# Tuning a nanobody against a GIY-YIG nuclease family protein

The starting design is a nanobody (VHH) that sits mainly against an acidic helix of a GIY-YIG nuclease family protein from Eggerthellaceae. The target sequence may be just one domain of that protein. All the structures and binding outcomes here come from computation, not measurement.

Target: MDKSRRSQLKREALSFKPRMGVVRFLCKETGERFLVAAPNVEARVNRVRLQVETGTMRNKRFEELWRRCGEEGFEVSVAEELEYADGVEDYTDELDILLQICLERDGGAQRL

Starting nanobody: QVQLVESGGGSVQAGGSLRLSCAASGYTVSTNHMAWFRQAPGKGDERVAVILSKSGSTNYADSVKGRFTISQDNAKNTVYLQMNSLKPEDTALYYCASLRPGRGGLSYGNWGQGTQVTVSS

Structure prediction before any mutation:
């Protein structure tokens, strides 16, 4: 295997780290905002869809709004992003801190 | 036994710059999440900047974003706040603290006495 090719593939694999941070779900009709921290933003959004579809979403106000307004009735965005660092495998405490910062800045928002 | 000592405050005209320092003992700044706060006369505390120890990620209040930069120097066990394009509304007592997740919010360590920043128009 070409040494240069192997190094390129390794760099590309490392560059595919998922976005990490706080996801914001805004109901466009009511202005209500729901926040959740996740180590993989895209995967968390997919899980939220599944939880509503299967009736397992714990935030019942969010579930009600999602069923009434549909996914297109929500704006889904990343409120704050958390950076990766070499040698760090557990970002739980930093994600918790970041979520609290977001909730304090948006006093009407609630945890998802 | 934690002690945080802020310095670098002073008087400056609007548009000027200051660099605040927060020297720590009993805490290691490279392993603790750190924040800068300010308290303006007659107002509550505002958290203006955070630096997260694991990721190195920083976060700023909207009122200072783009003008203030938090950083740390592990060799000196010190956290800095670089304040540029200062405005009269930045006038406040500035102080630092360590932070971590707490029950129902954030938990902060001991506070120093702070360093006064006065910005004249």

Numbering runs sequentially along each chain and follows no antibody scheme.

The nanobody's CDR2 gathers around target Glu94, which hydrogen bonds to Ser53, Lys54 and Ser55. Lys54 also forms a salt bridge with target Asp93, and His33 in CDR1 hydrogen bonds to the same aspartate. Binder residues His33, Leu52, Leu99, Pro101 and Leu106 surround target Ile97, while framework Arg47 pairs with target Glu104 farther along the helix.

Each mutant is compared with the parent, meaning the best design so far.

## 1. Ser55 to Thr, Arg100 to Gly

Ser55 in CDR2 lies against target Leu82 and Tyr91 and makes both backbone and side-chain hydrogen bonds to Glu94. Arg100 in CDR3 only grazes target Ile97.

The mutant comes out far behind in the prediction. Thr55 touches target Ala85, Tyr91 and Glu94 but makes neither hydrogen bond, and Gly100 has no lasting contact. Binder Ser53 and Ser57 also lose their hydrogen bonds to the target. The extra methyl group may upset a closely fitted CDR2 turn, though the glycine could also loosen CDR3.

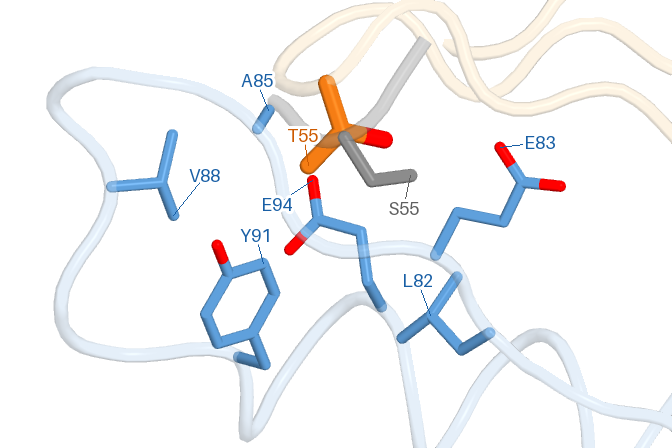
Ser55 to Thr near target Leu82, Tyr91 and Glu94, with the old side chain in gray, the new one in orange and target residues in blue. Each close-up shows one of several predicted models, with close polar atoms joined by dashes; the text follows the consensus of the predictions, so the two can differ.

## 2. Leu99 to Met, Leu106 to Ala

Both CDR3 leucines rest on target Ile97, and Leu106 also reaches Gln100.

This pair is predicted to be harmful. Met99 still meets target Ile97, whereas Ala106 keeps only Gln100. Less nonpolar cover over the isoleucine is a plausible cause, but neither substitution is tested alone.

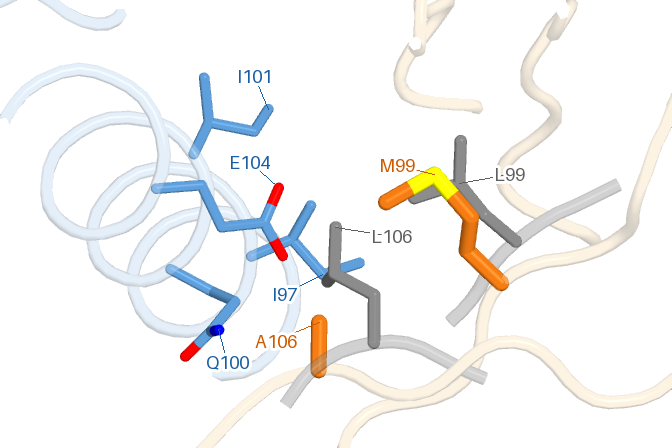
Leu99 to Met and Leu106 to Ala beside target Ile97, Gln100, Ile101 and Glu104.

## 3. Arg103 to Ala

Arg103 belongs to CDR3 and makes no consistent contact with the target.

The mutant scores above the parent and replaces it. Ala103 makes no consistent contact either, so the interface does not explain the gain. An effect on the loop's preferred shape is one possibility.

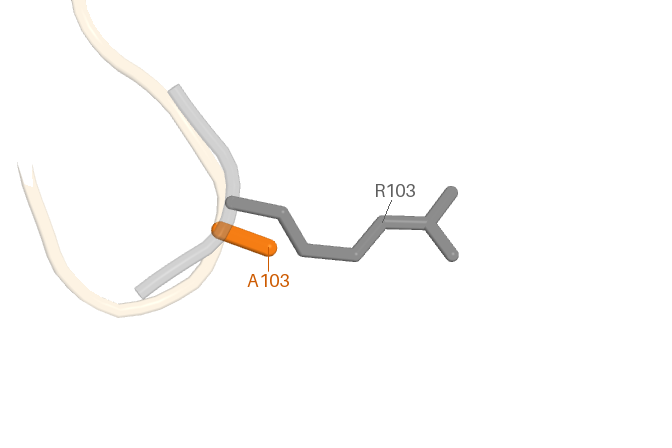
Arg103 to Ala, with no target residue near enough to be drawn.

## 4. Pro101 to Tyr

Pro101 in CDR3 sits against the target helix at Asp93, Asp96 and Ile97.

Tyrosine here scores below the parent. It touches target Asp96, Ile97 and Gln100 but leaves Asp93, and binder Asn59 loses contact with target Ile101. The large ring may fit poorly where the loop runs so close to the helix.

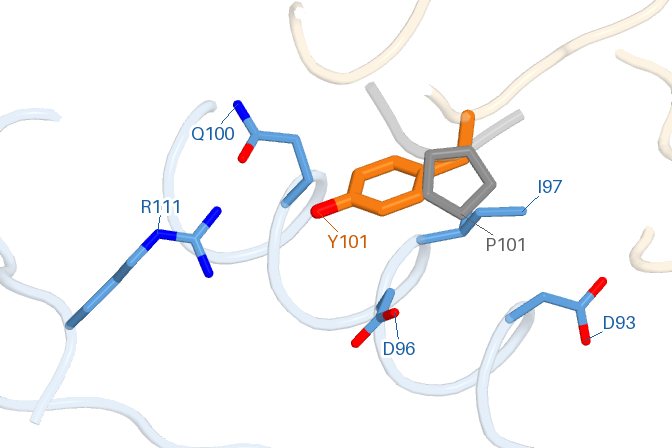
Pro101 to Tyr among target Asp93, Asp96, Ile97 and Gln100.

## 5. Val29 to Ile, Ser57 to Ile

Val29 in CDR1 has no regular target contact. Ser57 in CDR2 hydrogen bonds to the backbone of target Glu83.

The prediction puts this mutant far behind. Ile29 remains uninvolved, while Ile57 leans on target Leu82 and Glu83 without the hydrogen bond. Binder Lys54 loses its contact with target Val88 and its backbone bond to Glu94, and binder His33 slips off Glu94. A branched side chain at 57 may disturb CDR2, although an indirect effect of Ile29 cannot be excluded.

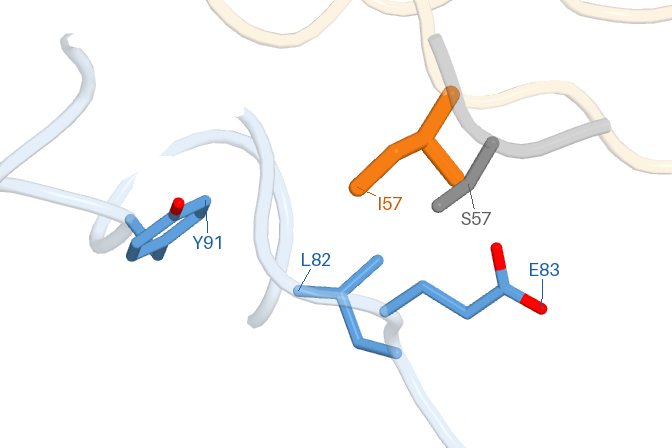
Ser57 to Ile next to target Leu82, Glu83 and Tyr91.

## 6. Ser57 to Asn, Leu106 to Tyr

In the parent, Ser57 bonds to the target's Glu83 backbone, and Leu106 covers target Ile97 and Gln100.

Together the substitutions are predicted to be helpful, and both join Ala103 in the new parent. Asn57 preserves the hydrogen bond and adds packing against target Leu82 and Glu83. Tyr106 keeps the leucine's contacts and adds a backbone hydrogen bond to target Gln100 and a hydrogen bond to Glu104. Binder Gly104 gains a backbone bond to target Arg111, though a few contacts go, including the bond from binder His33 to target Asp93.

Each new residue does its predecessor's job and something more, which probably explains the gain. Tyrosine suits a spot where nonpolar surface borders a carboxylate, but the credit cannot be divided between the two.

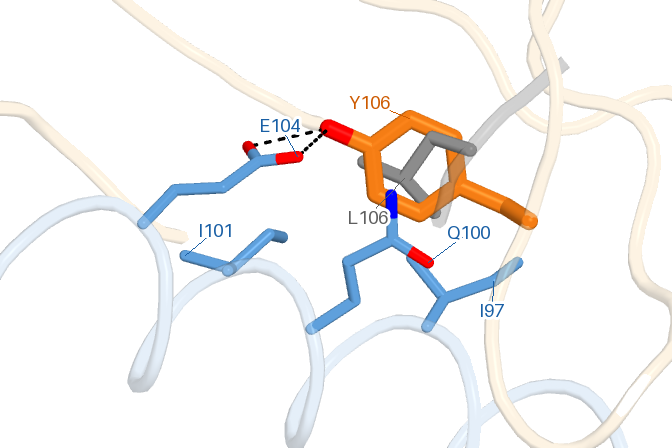
Leu106 to Tyr alongside target Ile97, Gln100, Ile101 and Glu104.

## 7. Pro101 to Asp

In the current parent, Pro101 touches target Asp93 and Ile97.

Aspartate comes out behind in the prediction. It has no stable target contact, and the hydrogen bonds from binder Gly104 to target Arg111 and from binder Tyr106 to target Glu104 disappear. Binder His33 does recover its bond to target Asp93. Repulsion from the target's Asp93 and Asp96 likely pushes this part of CDR3 away.

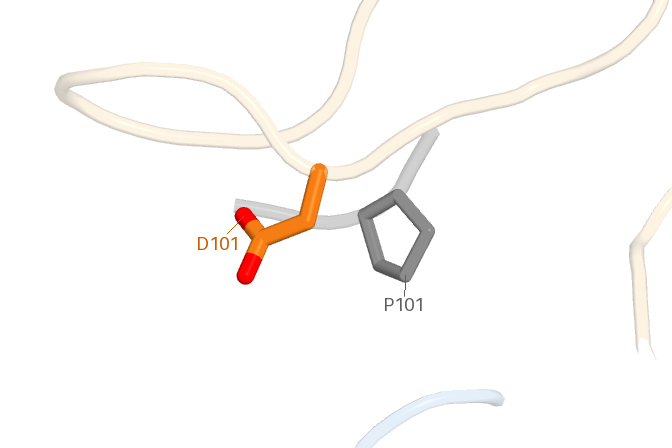
Pro101 to Asp, with the old binder overlaid on the new pose and no target residue close enough to be drawn.

## 8. Lys54 to Gly, Tyr106 to Thr

Lys54 touches target Val88 and bonds to Glu94 through its backbone. Tyr106 spans target Ile97, Gln100 and Glu104.

The mutant scores far below the parent, and the nanobody shifts on the target. Gly54 only brushes target Glu83, while Thr106 holds no contact. Binder Asn59 and Gly104 lose their bonds to target Arg105 and Arg111, respectively. Shortening side chains at both ends of the interface probably removes too much support at once.

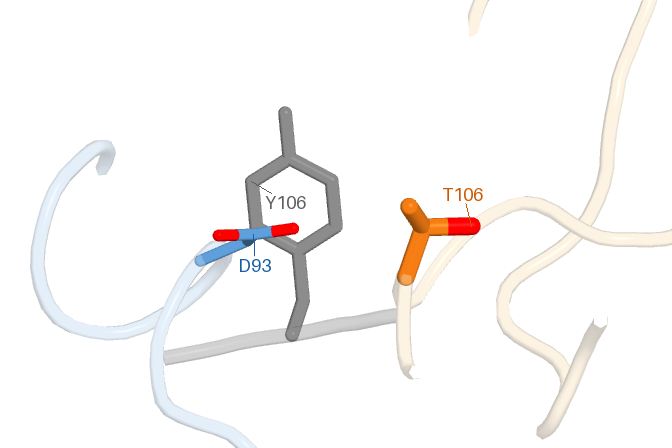
Tyr106 to Thr with target Asp93 drawn, and the old binder overlaid on the new pose.

## 9. Asn57 to Phe, Pro101 to Ser

Asn57 lies against target Leu82 and Glu83 and bonds to the Glu83 backbone. Pro101 rests on target Asp93 and Ile97.

This mutant comes out ahead in the prediction and becomes the parent. Phe57 gives up the hydrogen bond and settles against target Glu80, Leu82 and Leu98. Ser101 keeps both of the proline's contacts. Target Asp93 regains its hydrogen bond with binder His33 and its salt bridge with Lys54. In exchange, binder Arg47 and Val50 leave target Ile101, and binder Asn59 loses its bond to target Glu80.

The ring plausibly benefits from covering two leucines, and serine is small enough to stay near the helix. Either substitution, or both, could account for the improvement.

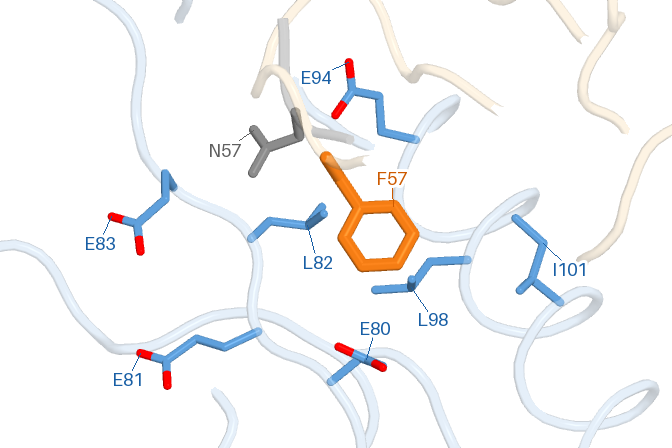
Asn57 to Phe near target Glu80, Leu82, Glu83 and Leu98.

## 10. Ser101 to Asn, Gly105 to Ala

Ser101 contacts target Asp93 and Ile97. Gly105, also in CDR3, skims target Asp96, Ile97, Gln100 and Arg111.

The pair is predicted to be very harmful. Asn101 hydrogen bonds to target Asp96 but abandons Asp93 and Ile97, and Ala105 just grazes Gln100. Binder Tyr106 stops packing against target Glu104. The loop may have little room for either larger residue, and the new hydrogen bond does not make up for the losses.

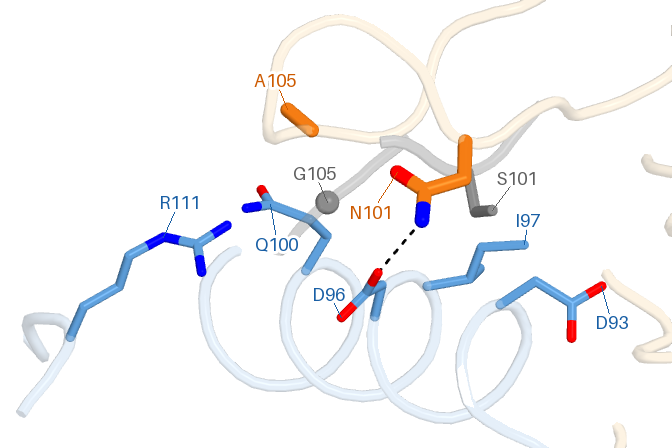
Ser101 to Asn and Gly105 to Ala facing target Asp93, Asp96, Ile97, Gln100 and Arg111.

## 11. Ser55 to Glu, Gly105 to His

Ser55 touches target Leu82 and makes two hydrogen bonds to Glu94, while Gly105 lies lightly over the target helix.

The result falls far below the parent. No reliable binding pose emerges, so new contacts cannot be assigned. Glu55 would put a long acidic side chain beside target Glu94, and His105 would add a ring where there was no side chain. Either could be disruptive.

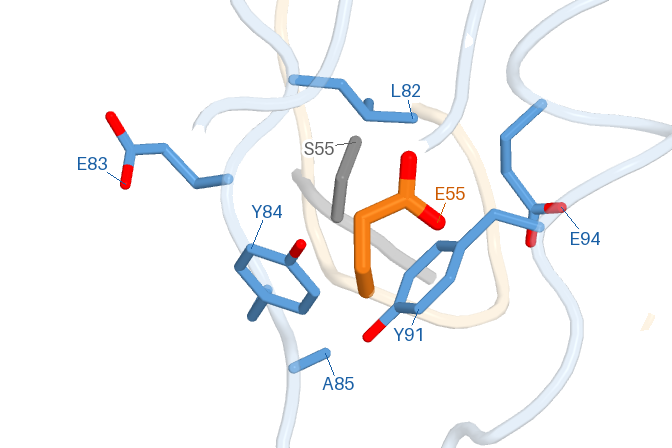
Ser55 to Glu near target Leu82, Glu83, Tyr91 and Glu94.

## 12. Ser55 to Arg

Here Ser55 changes alone, at its place between target Leu82 and Glu94.

Arginine lands far behind in the prediction, again without a trustworthy pose. A positive charge might seem a good match for target Glu94, yet threonine, glutamate and arginine at 55 all appear in much poorer mutants. This suggests that serine's size and hydrogen-bond geometry matter more than charge, although only arginine is tested by itself.

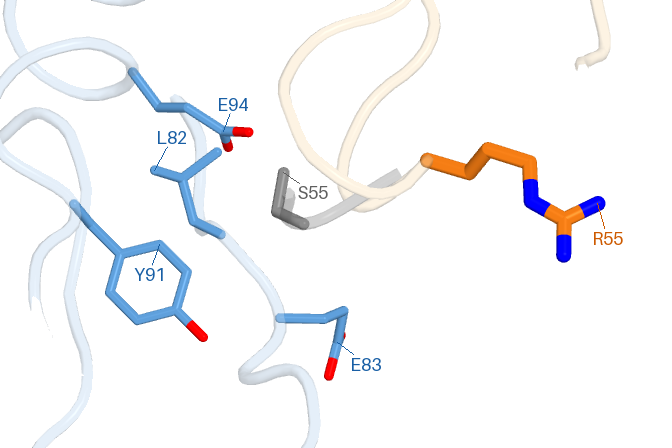
Ser55 to Arg near target Leu82, Glu83, Tyr91 and Glu94, with the mutant overlaid on the parent's pose.

## 13. Ser53 to Asp, Ser101 to Asp

Ser53 in CDR2 makes a backbone hydrogen bond to target Glu94, and Ser101 sits on target Asp93 and Ile97.

The double substitution scores far below the parent. Asp53 hardly reaches target Glu94, Asp101 retains only Asp93, and binder Tyr106 no longer packs against target Glu104. Both new carboxylates face acidic residues, so repulsion is a likely cause, consistent with the earlier aspartate at 101.

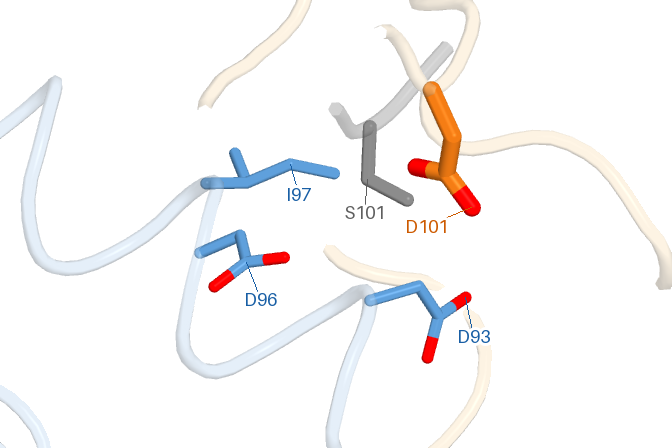
Ser101 to Asp opposite target Asp93, Asp96 and Ile97.

## 14. Ser101 to Val, Gly104 to Lys

Ser101 meets target Asp93 and Ile97, and the backbone of Gly104 hydrogen bonds to target Arg111.

In the prediction, the mutant trails by a wide margin. Val101 keeps the serine's contacts and adds target Asp96, but Lys104 has only a glancing contact with target Arg111. Binder Leu99 also comes off target Ile97. Lysine may be repelled by the arginine or disfavor a turn that glycine allows, and the branched valine may contribute too.

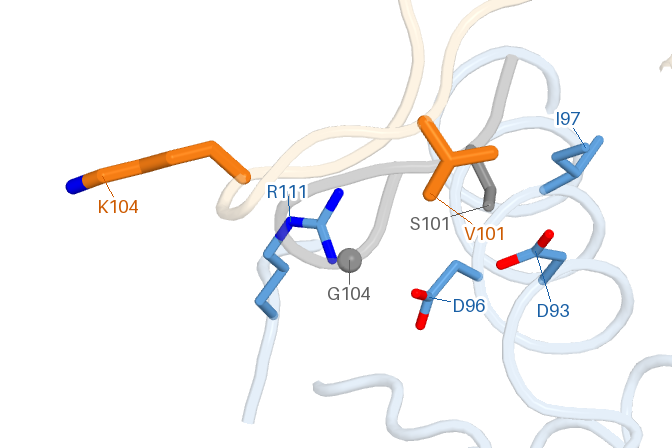
Ser101 to Val and Gly104 to Lys near target Asp93, Asp96, Ile97 and Arg111.

## 15. Leu52 to Asn, Phe57 to Met

Leu52 in CDR2 lies on target Glu94 and Ile97. Phe57 covers target Glu80, Leu82 and Leu98.

These substitutions are predicted to be severely harmful, and the mutant has no dependable pose. Asparagine makes a central nonpolar contact polar, while methionine trades a flat ring for a flexible chain. Since earlier parents manage with serine or asparagine at 57, losing Leu52 is the stronger suspect, though it is not isolated.

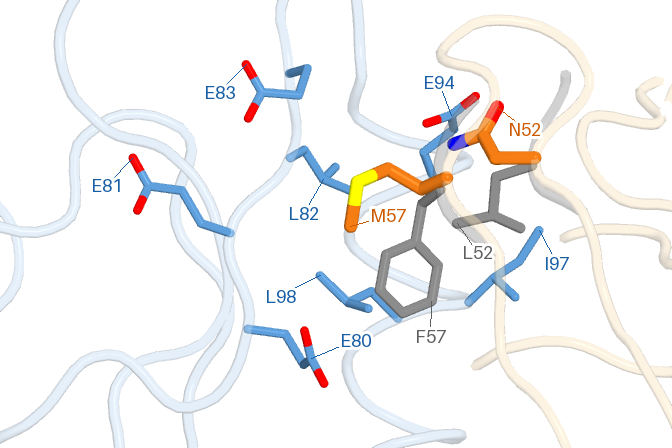
Leu52 to Asn and Phe57 to Met near target Leu82, Glu94, Ile97 and Leu98, with the mutant overlaid on the parent's pose.

## 16. His33 to Tyr

His33 hydrogen bonds to target Asp93 and lies against Glu94 and Ile97.

Tyrosine scores below the parent. It keeps these contacts and adds packing against target Asp93, but binder Leu99 loses touch with target Ile97. The longer side chain may crowd its neighbors around the isoleucine.

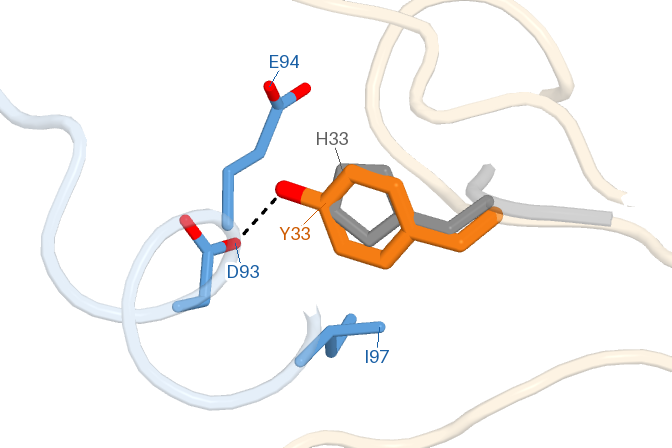
His33 to Tyr beside target Asp93, Glu94 and Ile97.

## What this target wants from a binder

The best design overall is mutant 9, which carries Ser57 to Phe, Pro101 to Ser, Arg103 to Ala and Leu106 to Tyr. It comes out far ahead of the starting design in the prediction, with a confidently modelled interface.

Final nanobody: QVQLVESGGGSVQAGGSLRLSCAASGYTVSTNHMAWFRQAPGKGDERVAVILSKSGFTNYADSVKGRFTISQDNAKNTVYLQMNSLKPEDTALYYCASLRSGAGGYSYGNWGQGTQVTVSS

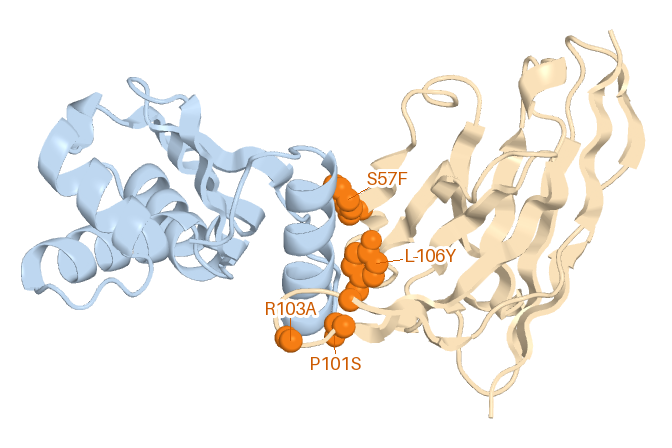
The whole final complex, with the target in pale blue, the binder in pale orange and side chains that differ from the start as orange spheres.

The predictions favor a compact CDR2 turn around target Glu94, with binder Ser53, Lys54 and especially the small Ser55 supplying hydrogen bonds. Target Asp93 is well served by binder His33 and the positive charge of Lys54, and target Glu104 by binder Arg47.

They also favor nonpolar cover on target Ile97 from binder Leu52, Leu99 and Tyr106, with the tyrosine reaching on to bond with target Glu104. At binder position 57, the best design lays an aromatic ring across target Leu82 and Leu98. Asparagine there also appears in an improved mutant, whereas isoleucine and methionine appear only in poorer ones, so hydrophobicity alone seems insufficient. In CDR3, the favored pattern is a compact, uncharged serine or proline at 101, alanine over arginine at 103, and glycines at 104 and 105.

The predictions argue against new acidic residues facing the target's acidic helix, extra bulk at binder positions 33, 55 and 101, and shorter side chains at 54 and 106. Several of these preferences rest on paired substitutions, so they are less certain for any one position.